# Side-chain variants of a minibinder for holo-[acyl-carrier-protein] synthase

The starting design is a 76-residue minibinder that lays helices 1 and 3 across β-strands of its target, a bacterial holo-[acyl-carrier-protein] synthase. Every structure and binding effect described here is computed, not measured.

Target sequence: MIILNNFYPGVDIVDVDRIKSSIEKYQDKFLSKVFNKEEQDYCNSKSNPFIHFSGKFAAKEAVMKAVYSSKKLNSISFKDISIINDKNGVPIVFINGNSEKSINISISHTNDQAIAFAILKEK

Starting design: SNERELTPAEEAQAEREIQAITAAAADAAIAYKRRPSKETGERLLKEFEEEGAKLESDEAKEVYLLHKGVLKKIFQ

Backbone model:
């Protein structure tokens, strides 16, 4: 028997200054709509929190694009997705509190931009 | 014929390769953003193709092609 898989990519690029401006202007109103406490604590533990907030934002956008392309969910939002780093710093995707092993994500950044690549494996 | 299920070892290899090539794509994209130019894009795409050539699993090769398409769009 041949097992066939479909893959759905998602990519997003985020300007760090846009995320910084949103956090500075709206503070907890923006943060609580996009990030849970664990994500916020992780980002705030870094020397430049805005870079890391931007990375998780780009990751959530990339995940949403991959999920939309797969037609698995018609509506998914930032609050449904958590990007939690394991002990080795690898970002792990959670959807509605459940580890989503079908999605791989990678995040890279400069001081100015964050980029996230996602790939959804559908059986 | 190649009509068979992957062994657990082959599945684990495919997953490792997918994670590695996805990370390579993100690294290539950010390296381009640090110094965008036609020369940089061409160099980074060639380097990404070299990473793709190391892949053994069919699934990782498919993911590589999808990420390569995204990188080409970013590097334009």
């Amino acid at each position: 028997m041949i097992i066939l898989n479909n893959f759905y990519p998602g990519v997003d690029i985020v300007d760090v200054d846009r995320i910084k401006s949103s956090i500075e202007k709206y503070q907890d109103k923006f943060l609580s709509k996009v990030f849970n406490k664990e994500e916020q604590d992780y980002c705030n533990s870094k020397s430049n929190p805005f870079i890391h907030f931007s990375g998780k934002f780009a990751a959530k956008e990339a995940v949403m694009k991959a999920v939309y392309s797969s037609k698995k969910l018609n509506s998914i939002s930032f609050k449904d997705i958590s990007i939690i780093n394991d002990k080795n710093g690898v970002p792990i995707v959670f959807i509605n509190g459940n580890s989503e092993k079908s999605i791989n994500i990678s995040i890279s950044h400069t001081n100015d931009q964050a980029i996230a690549f996602a790939i959804l494996k559908e059986k | 014929s190649n009509e068979r299920e992957l062994t657990p070892a082959e599945e684990a290899q495919a997953e490792r390769e997918i994670q590695a090539i996805t990370a390579a794509a993100a690294d290539a994209a950010i390296a381009y953003k640090r110094r965008p130019s036609k020369e940089t894009g061409e160099r980074l795409l060639k380097e990404f193709e070299e990473e793709g050539a190391k892949l053994e699993s069919d699934e990782a090769k498919e993911v590589y092609l999808l990420h390569k398409g995204v990188l080409k769009k970013i590097f334009q």

Binder helix 1 runs along target Asn104, Ser106 and Ser108 toward the loop residue Thr110. Helix 3 covers a hydrophobic surface formed by target Phe7, Pro9, Val11 and Ile119, and the two helices meet over target Phe117. Each mutant is made from and compared with the running best, initially the starting design. All mutations are in the binder.

## The two helices across the strands

The p.Lys33Met mutant ranks lower than the start. Near the end of helix 1, lysine only grazes target Ile13, Gln113 and Ile115, whereas methionine settles against the first two. Binder Glu15 gains a salt bridge to target Lys121, but binder Ala29 loses target Ile115. These mixed changes offer no clear explanation.

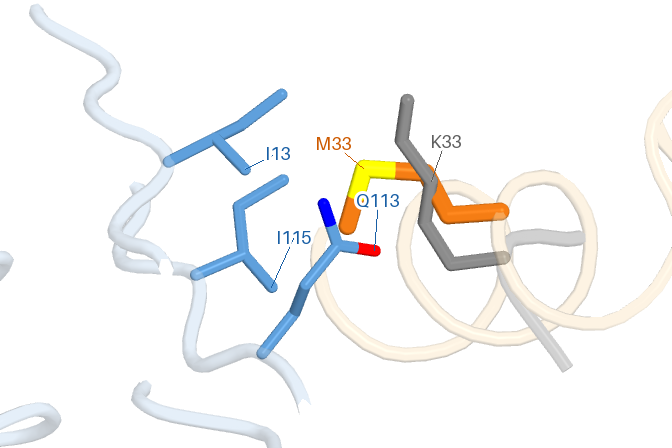
The p.Lys33Met site with target Ile13, Gln113 and Ile115, with the old side chain gray, the new one orange and target residues blue. Each close-up shows one of several predicted models, with close polar atoms joined by dashes; a bond that most other predictions lack is treated as absent in the text.

With p.Val63Ile, predicted affinity falls sharply. Valine on helix 3 rests against target Phe7 and Ile119, and the mutant cannot be placed reliably on the target. The site may lack room for even one more carbon.

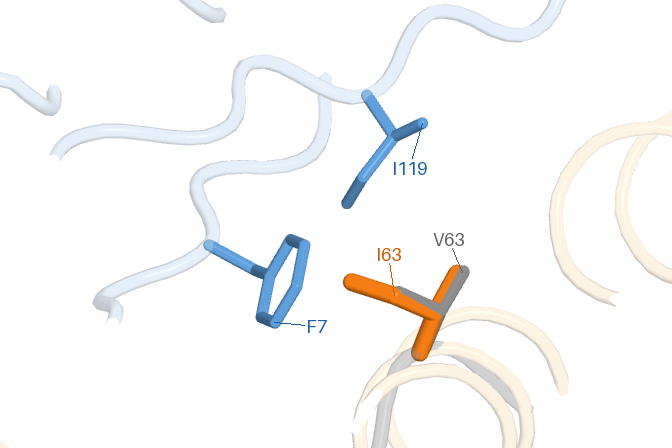
The p.Val63Ile mutant laid onto the earlier pose, with target Phe7 and Ile119.

The predicted effect of p.Glu59Ala is strongly negative. This helix 3 glutamate hydrogen-bonds to target Asn5, lies against Phe7 and forms a salt bridge with Lys121. The mutant's binding mode is uncertain, plausibly because a methyl group can make neither polar interaction.

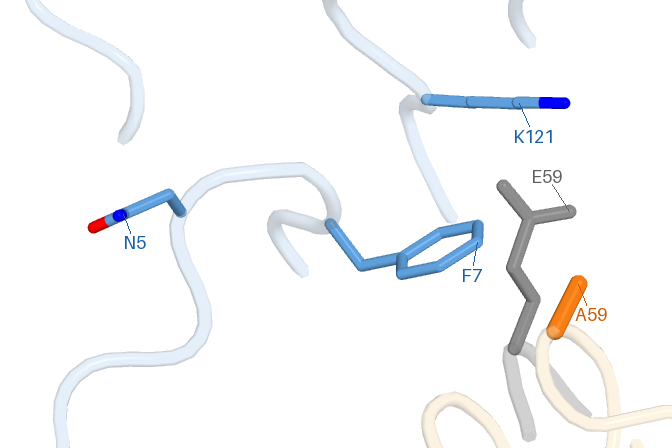
The p.Glu59Ala site with target Asn5, Phe7 and Lys121.

The p.Ala23Leu mutant is expected to be a weaker binder. Leucine on helix 1 keeps the backbone hydrogen bond to target Ser106 and adds packing there, but binder Ala26 loses contact with that serine. The added bulk may hold the helix away from the strand.

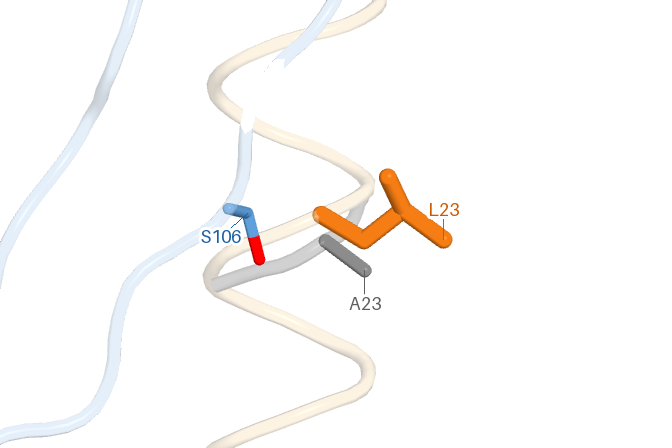
The p.Ala23Leu site with target Ser106.

The mutation p.Leu71Met is predicted to be roughly neutral and is not retained. Both side chains reach target Phe117 from helix 3, suggesting tolerance for hydrophobic groups of similar size. Binder Gln19 gains a hydrogen bond to the backbone of target Ile105, while binder Ala23 loses its bond to target Ser106.

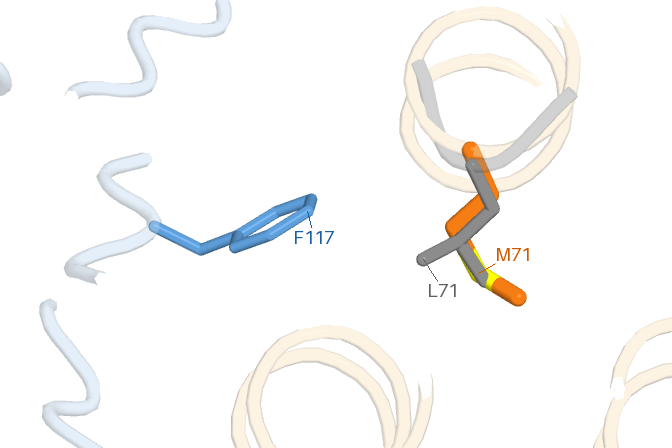
The p.Leu71Met site with target Phe117.

For p.Thr22Ile, the predicted effect is large and negative. Threonine on helix 1 meets target Phe117, and no dependable complex emerges with isoleucine. Greater bulk or loss of the hydroxyl could be responsible.

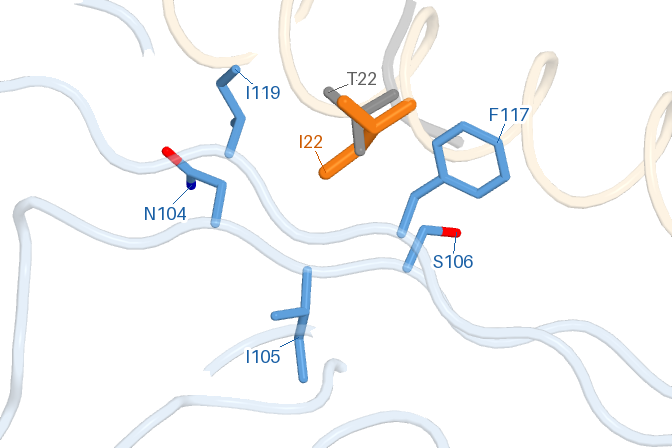
The p.Thr22Ile site with target Asn104, Ile105, Ser106, Phe117 and Ile119.

The p.Leu66Phe mutant ranks far lower. Leucine on helix 3 covers target Phe7 and Pro9, whereas the mutant's placement is unresolved. A broad, rigid ring may fit this surface poorly despite being hydrophobic.

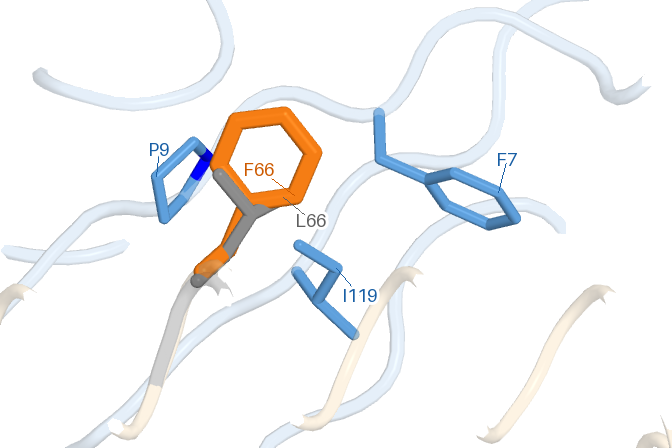
The p.Leu66Phe site with target Phe7, Pro9 and Ile119.

Predicted affinity falls steeply with p.Glu59Arg. Glutamate engages target Asn5, Phe7 and Lys121, but the arginine model is too uncertain to assign contacts. A long, positive side chain probably sits poorly beside that lysine, and like alanine it lacks a carboxylate for Asn5.

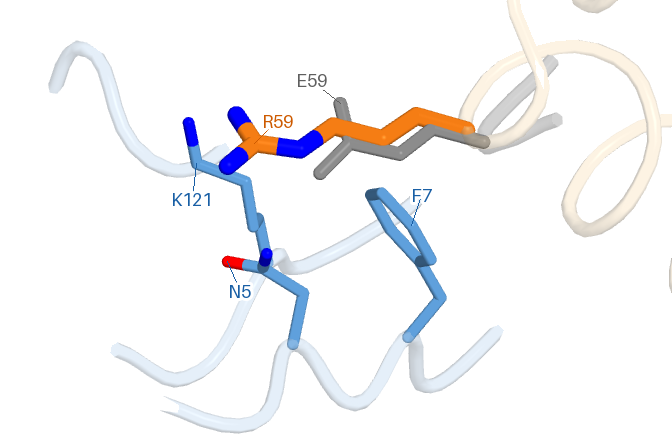
The p.Glu59Arg site with target Asn5, Phe7 and Lys121.

The mutation p.His67Asp is predicted to be highly deleterious. Histidine on helix 3 lies against target Phe117 and Ile119, and the mutant has no well-defined docking. Burying a carboxylate against these nonpolar residues is likely to be costly.

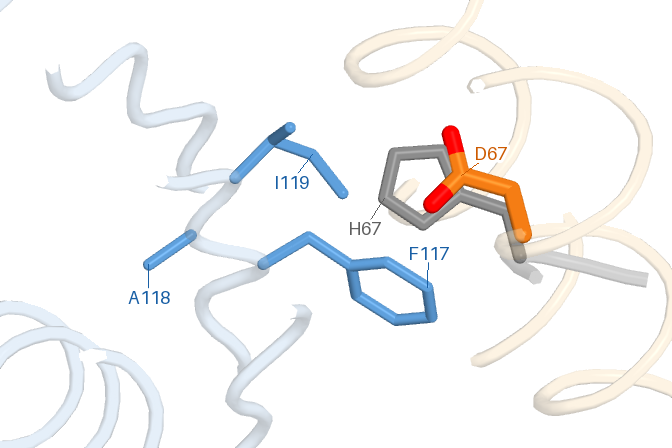
The p.His67Asp site with target Phe117, Ala118 and Ile119.

With p.Ala29Val, the design is expected to be a much weaker binder. Alanine on helix 1 tucks against target Ile115 and Phe117. Valine yields no trustworthy arrangement, perhaps because its branched side chain crowds this close approach.

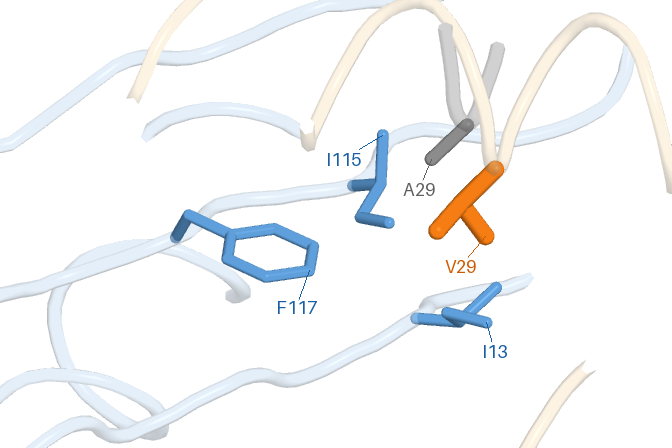
The p.Ala29Val site with target Ile13, Ile115 and Phe117.

The p.Ile74Ala mutant ranks much lower. Isoleucine, near the end of helix 3, only brushes target Phe117, yet the mutant cannot be positioned with confidence. So slight a contact does not explain so large an effect.

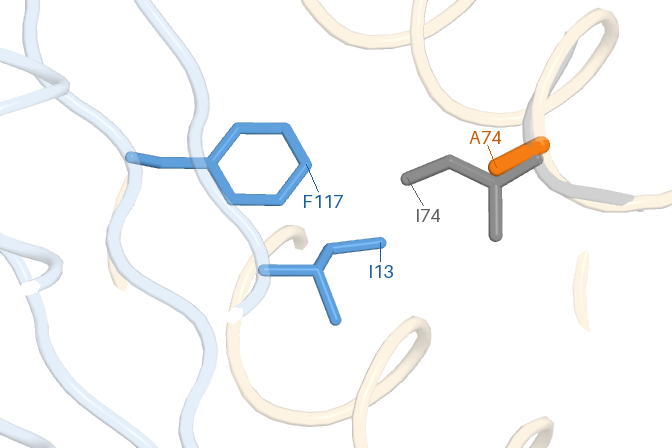
The p.Ile74Ala mutant laid onto the earlier pose, with target Ile13 and Phe117.

For p.Ala25Leu, predicted affinity falls a long way. Alanine on helix 1 sits against target Phe117, and leucine leaves the complex poorly defined. As at binder position 29, one turn away, space appears limited.

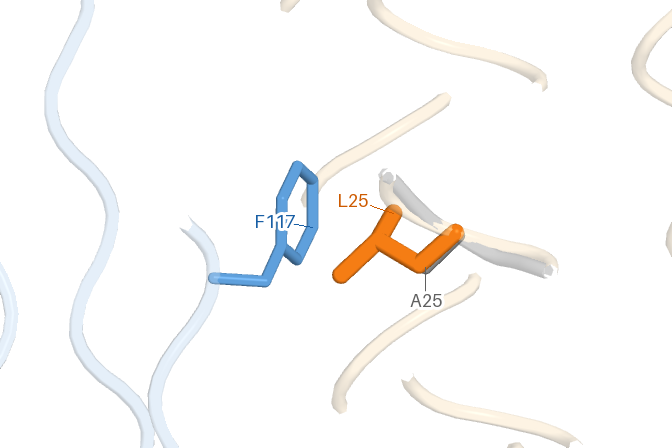
The p.Ala25Leu mutant laid onto the earlier pose, with target Phe117.

## The ends of helix 3

The p.Glu59Asp mutant is expected to be a much stronger binder and becomes the running best. Aspartate keeps the hydrogen bond to target Asn5 and the contact with Phe7, but loses the salt bridge to Lys121. Taken with the alanine and arginine mutants, this suggests that the site favors a carboxylate, with a shorter, less flexible one fitting best. The contacts alone do not account for the size of the gain.

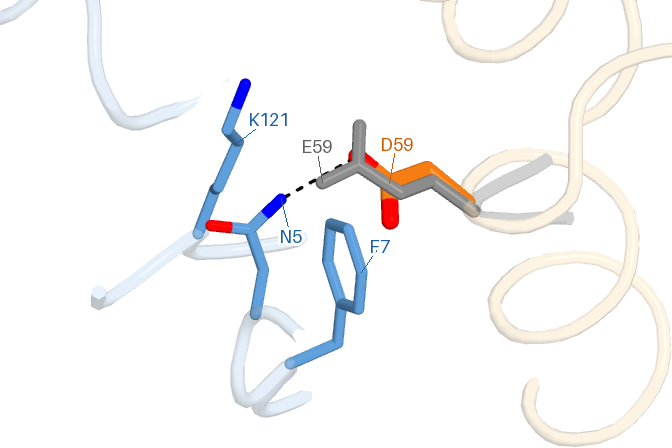
The p.Glu59Asp site with target Asn5, Phe7 and Lys121.

On this background, p.Glu62Val is predicted to be strongly deleterious. Glutamate leans on target Phe7. Valine keeps that contact and adds target Leu4, while binder Asp59 gains a salt bridge to target Lys121. These gains leave the outcome unexplained, although valine's low helix propensity may contribute.

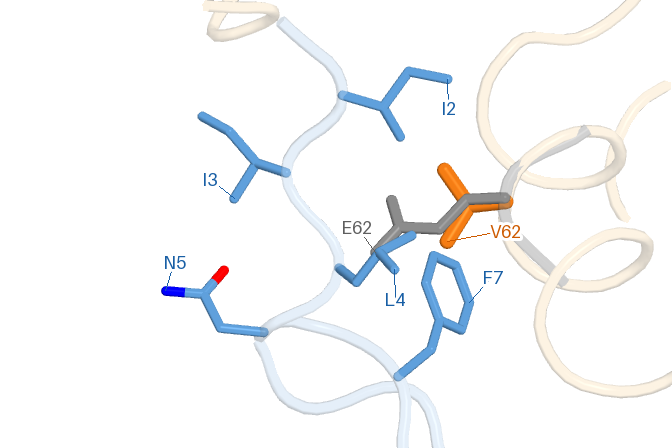
The p.Glu62Val site with target Ile2, Ile3, Leu4, Asn5 and Phe7.

The predicted effect of p.Ile74Lys is severely negative. In the running best, isoleucine now rests against target Phe117, whereas lysine contacts target Val11 instead. Leaving the ring and bringing charge to a hydrophobic surface may both be unfavorable.

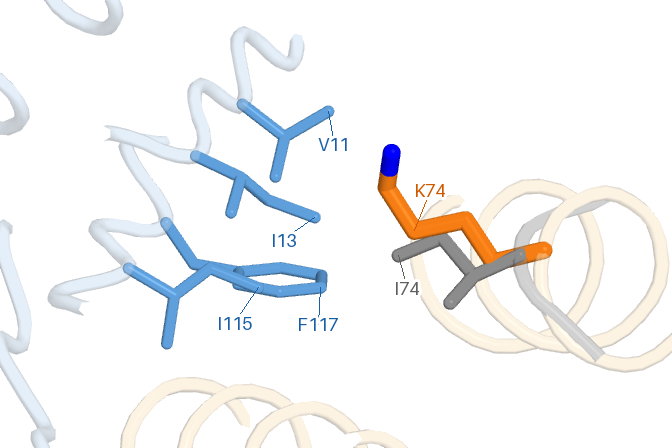
The p.Ile74Lys site with target Val11, Ile13, Ile115 and Phe117.

With p.Ile74Leu, the design ranks lower. The side chain's contact shifts from target Phe117 to Ile13. Leucine costs less than alanine or lysine, suggesting that hydrophobic bulk helps here and that isoleucine's branching best suits Phe117.

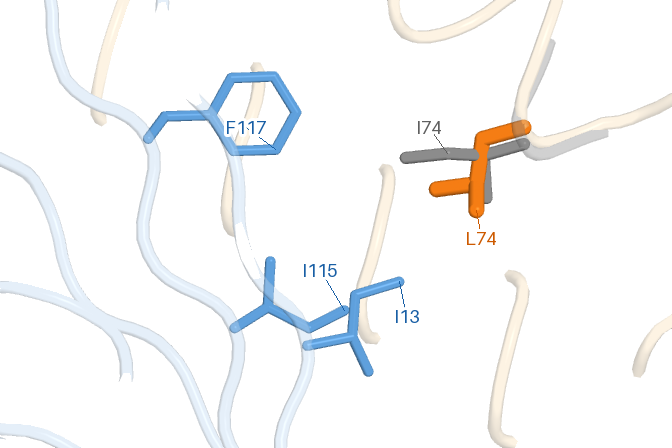
The p.Ile74Leu site with target Ile13, Ile115 and Phe117.

## Contacts near the target's loops

Predicted affinity rises with p.Ile30Ala, which is carried forward. Isoleucine on helix 1 spans target Ser108, His109, Thr110, Gln113 and Ile115. Alanine retains only Ser108 and His109, but binder Arg34 gains a hydrogen bond to the backbone of target His109. The smaller side chain may give the arginine room to approach.

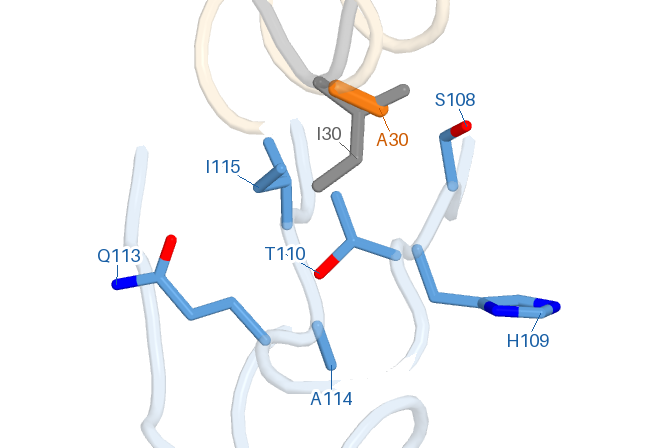
The p.Ile30Ala site with target Ser108, His109, Thr110, Gln113, Ala114 and Ile115.

The mutation p.Glu3Asn is predicted to be beneficial and joins the running best. In the binder's N-terminal loop, glutamate skims target Met1 and Ile2, and asparagine skims only Ile2. Binder Glu15 gains a hydrogen bond to target Asn104, which may contribute, but the local contacts supply no clear cause.

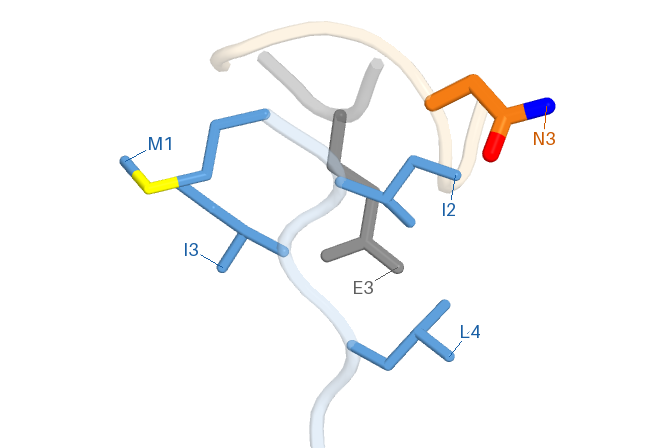
The p.Glu3Asn site with target Met1, Ile2, Ile3 and Leu4.

## The interface as a whole

The best design combines p.Glu3Asn, p.Ile30Ala and p.Glu59Asp. It ranks far higher than the start, and its interface is predicted with confidence.

Final design: SNNRELTPAEEAQAEREIQAITAAAADAAAAYKRRPSKETGERLLKEFEEEGAKLESDDAKEVYLLHKGVLKKIFQ

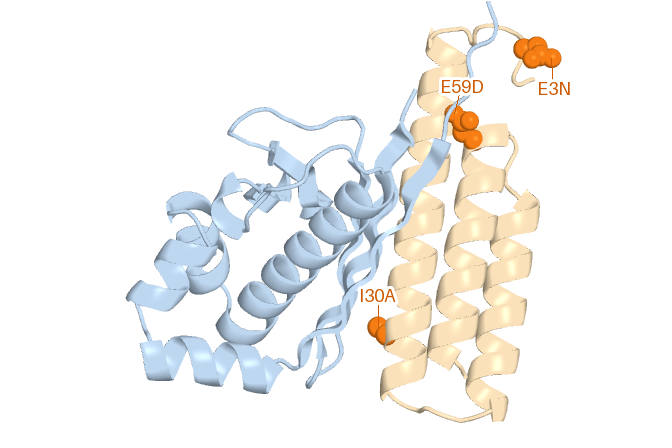
The final complex, with the target pale blue, the binder pale orange and side chains that differ from the start as orange spheres.

The predictions favor a closely fitted, uncharged surface around target Phe117: small residues on helix 1 (Thr22, Ala25 and Ala29) and larger ones on helix 3 (His67, Val70, Leu71 and Ile74), with methionine tolerated at 71. Binder Val63 and Leu66 extend this surface over target Phe7, with a short acidic side chain preferred at 59 and glutamate preferred to valine at 62.

Along the target's polar strand, they favor alanine at binder positions 23 and 30, amid hydrogen bonds from binder Glu15, Gln19, Asp27 and Arg34. At the periphery, they prefer asparagine to glutamate at binder position 3. They argue against added bulk at binder positions 22, 23, 25, 29, 63 and 66, methionine at 33, charge at 67 or 74, a small side chain at 74, and loss of the carboxylate at 59.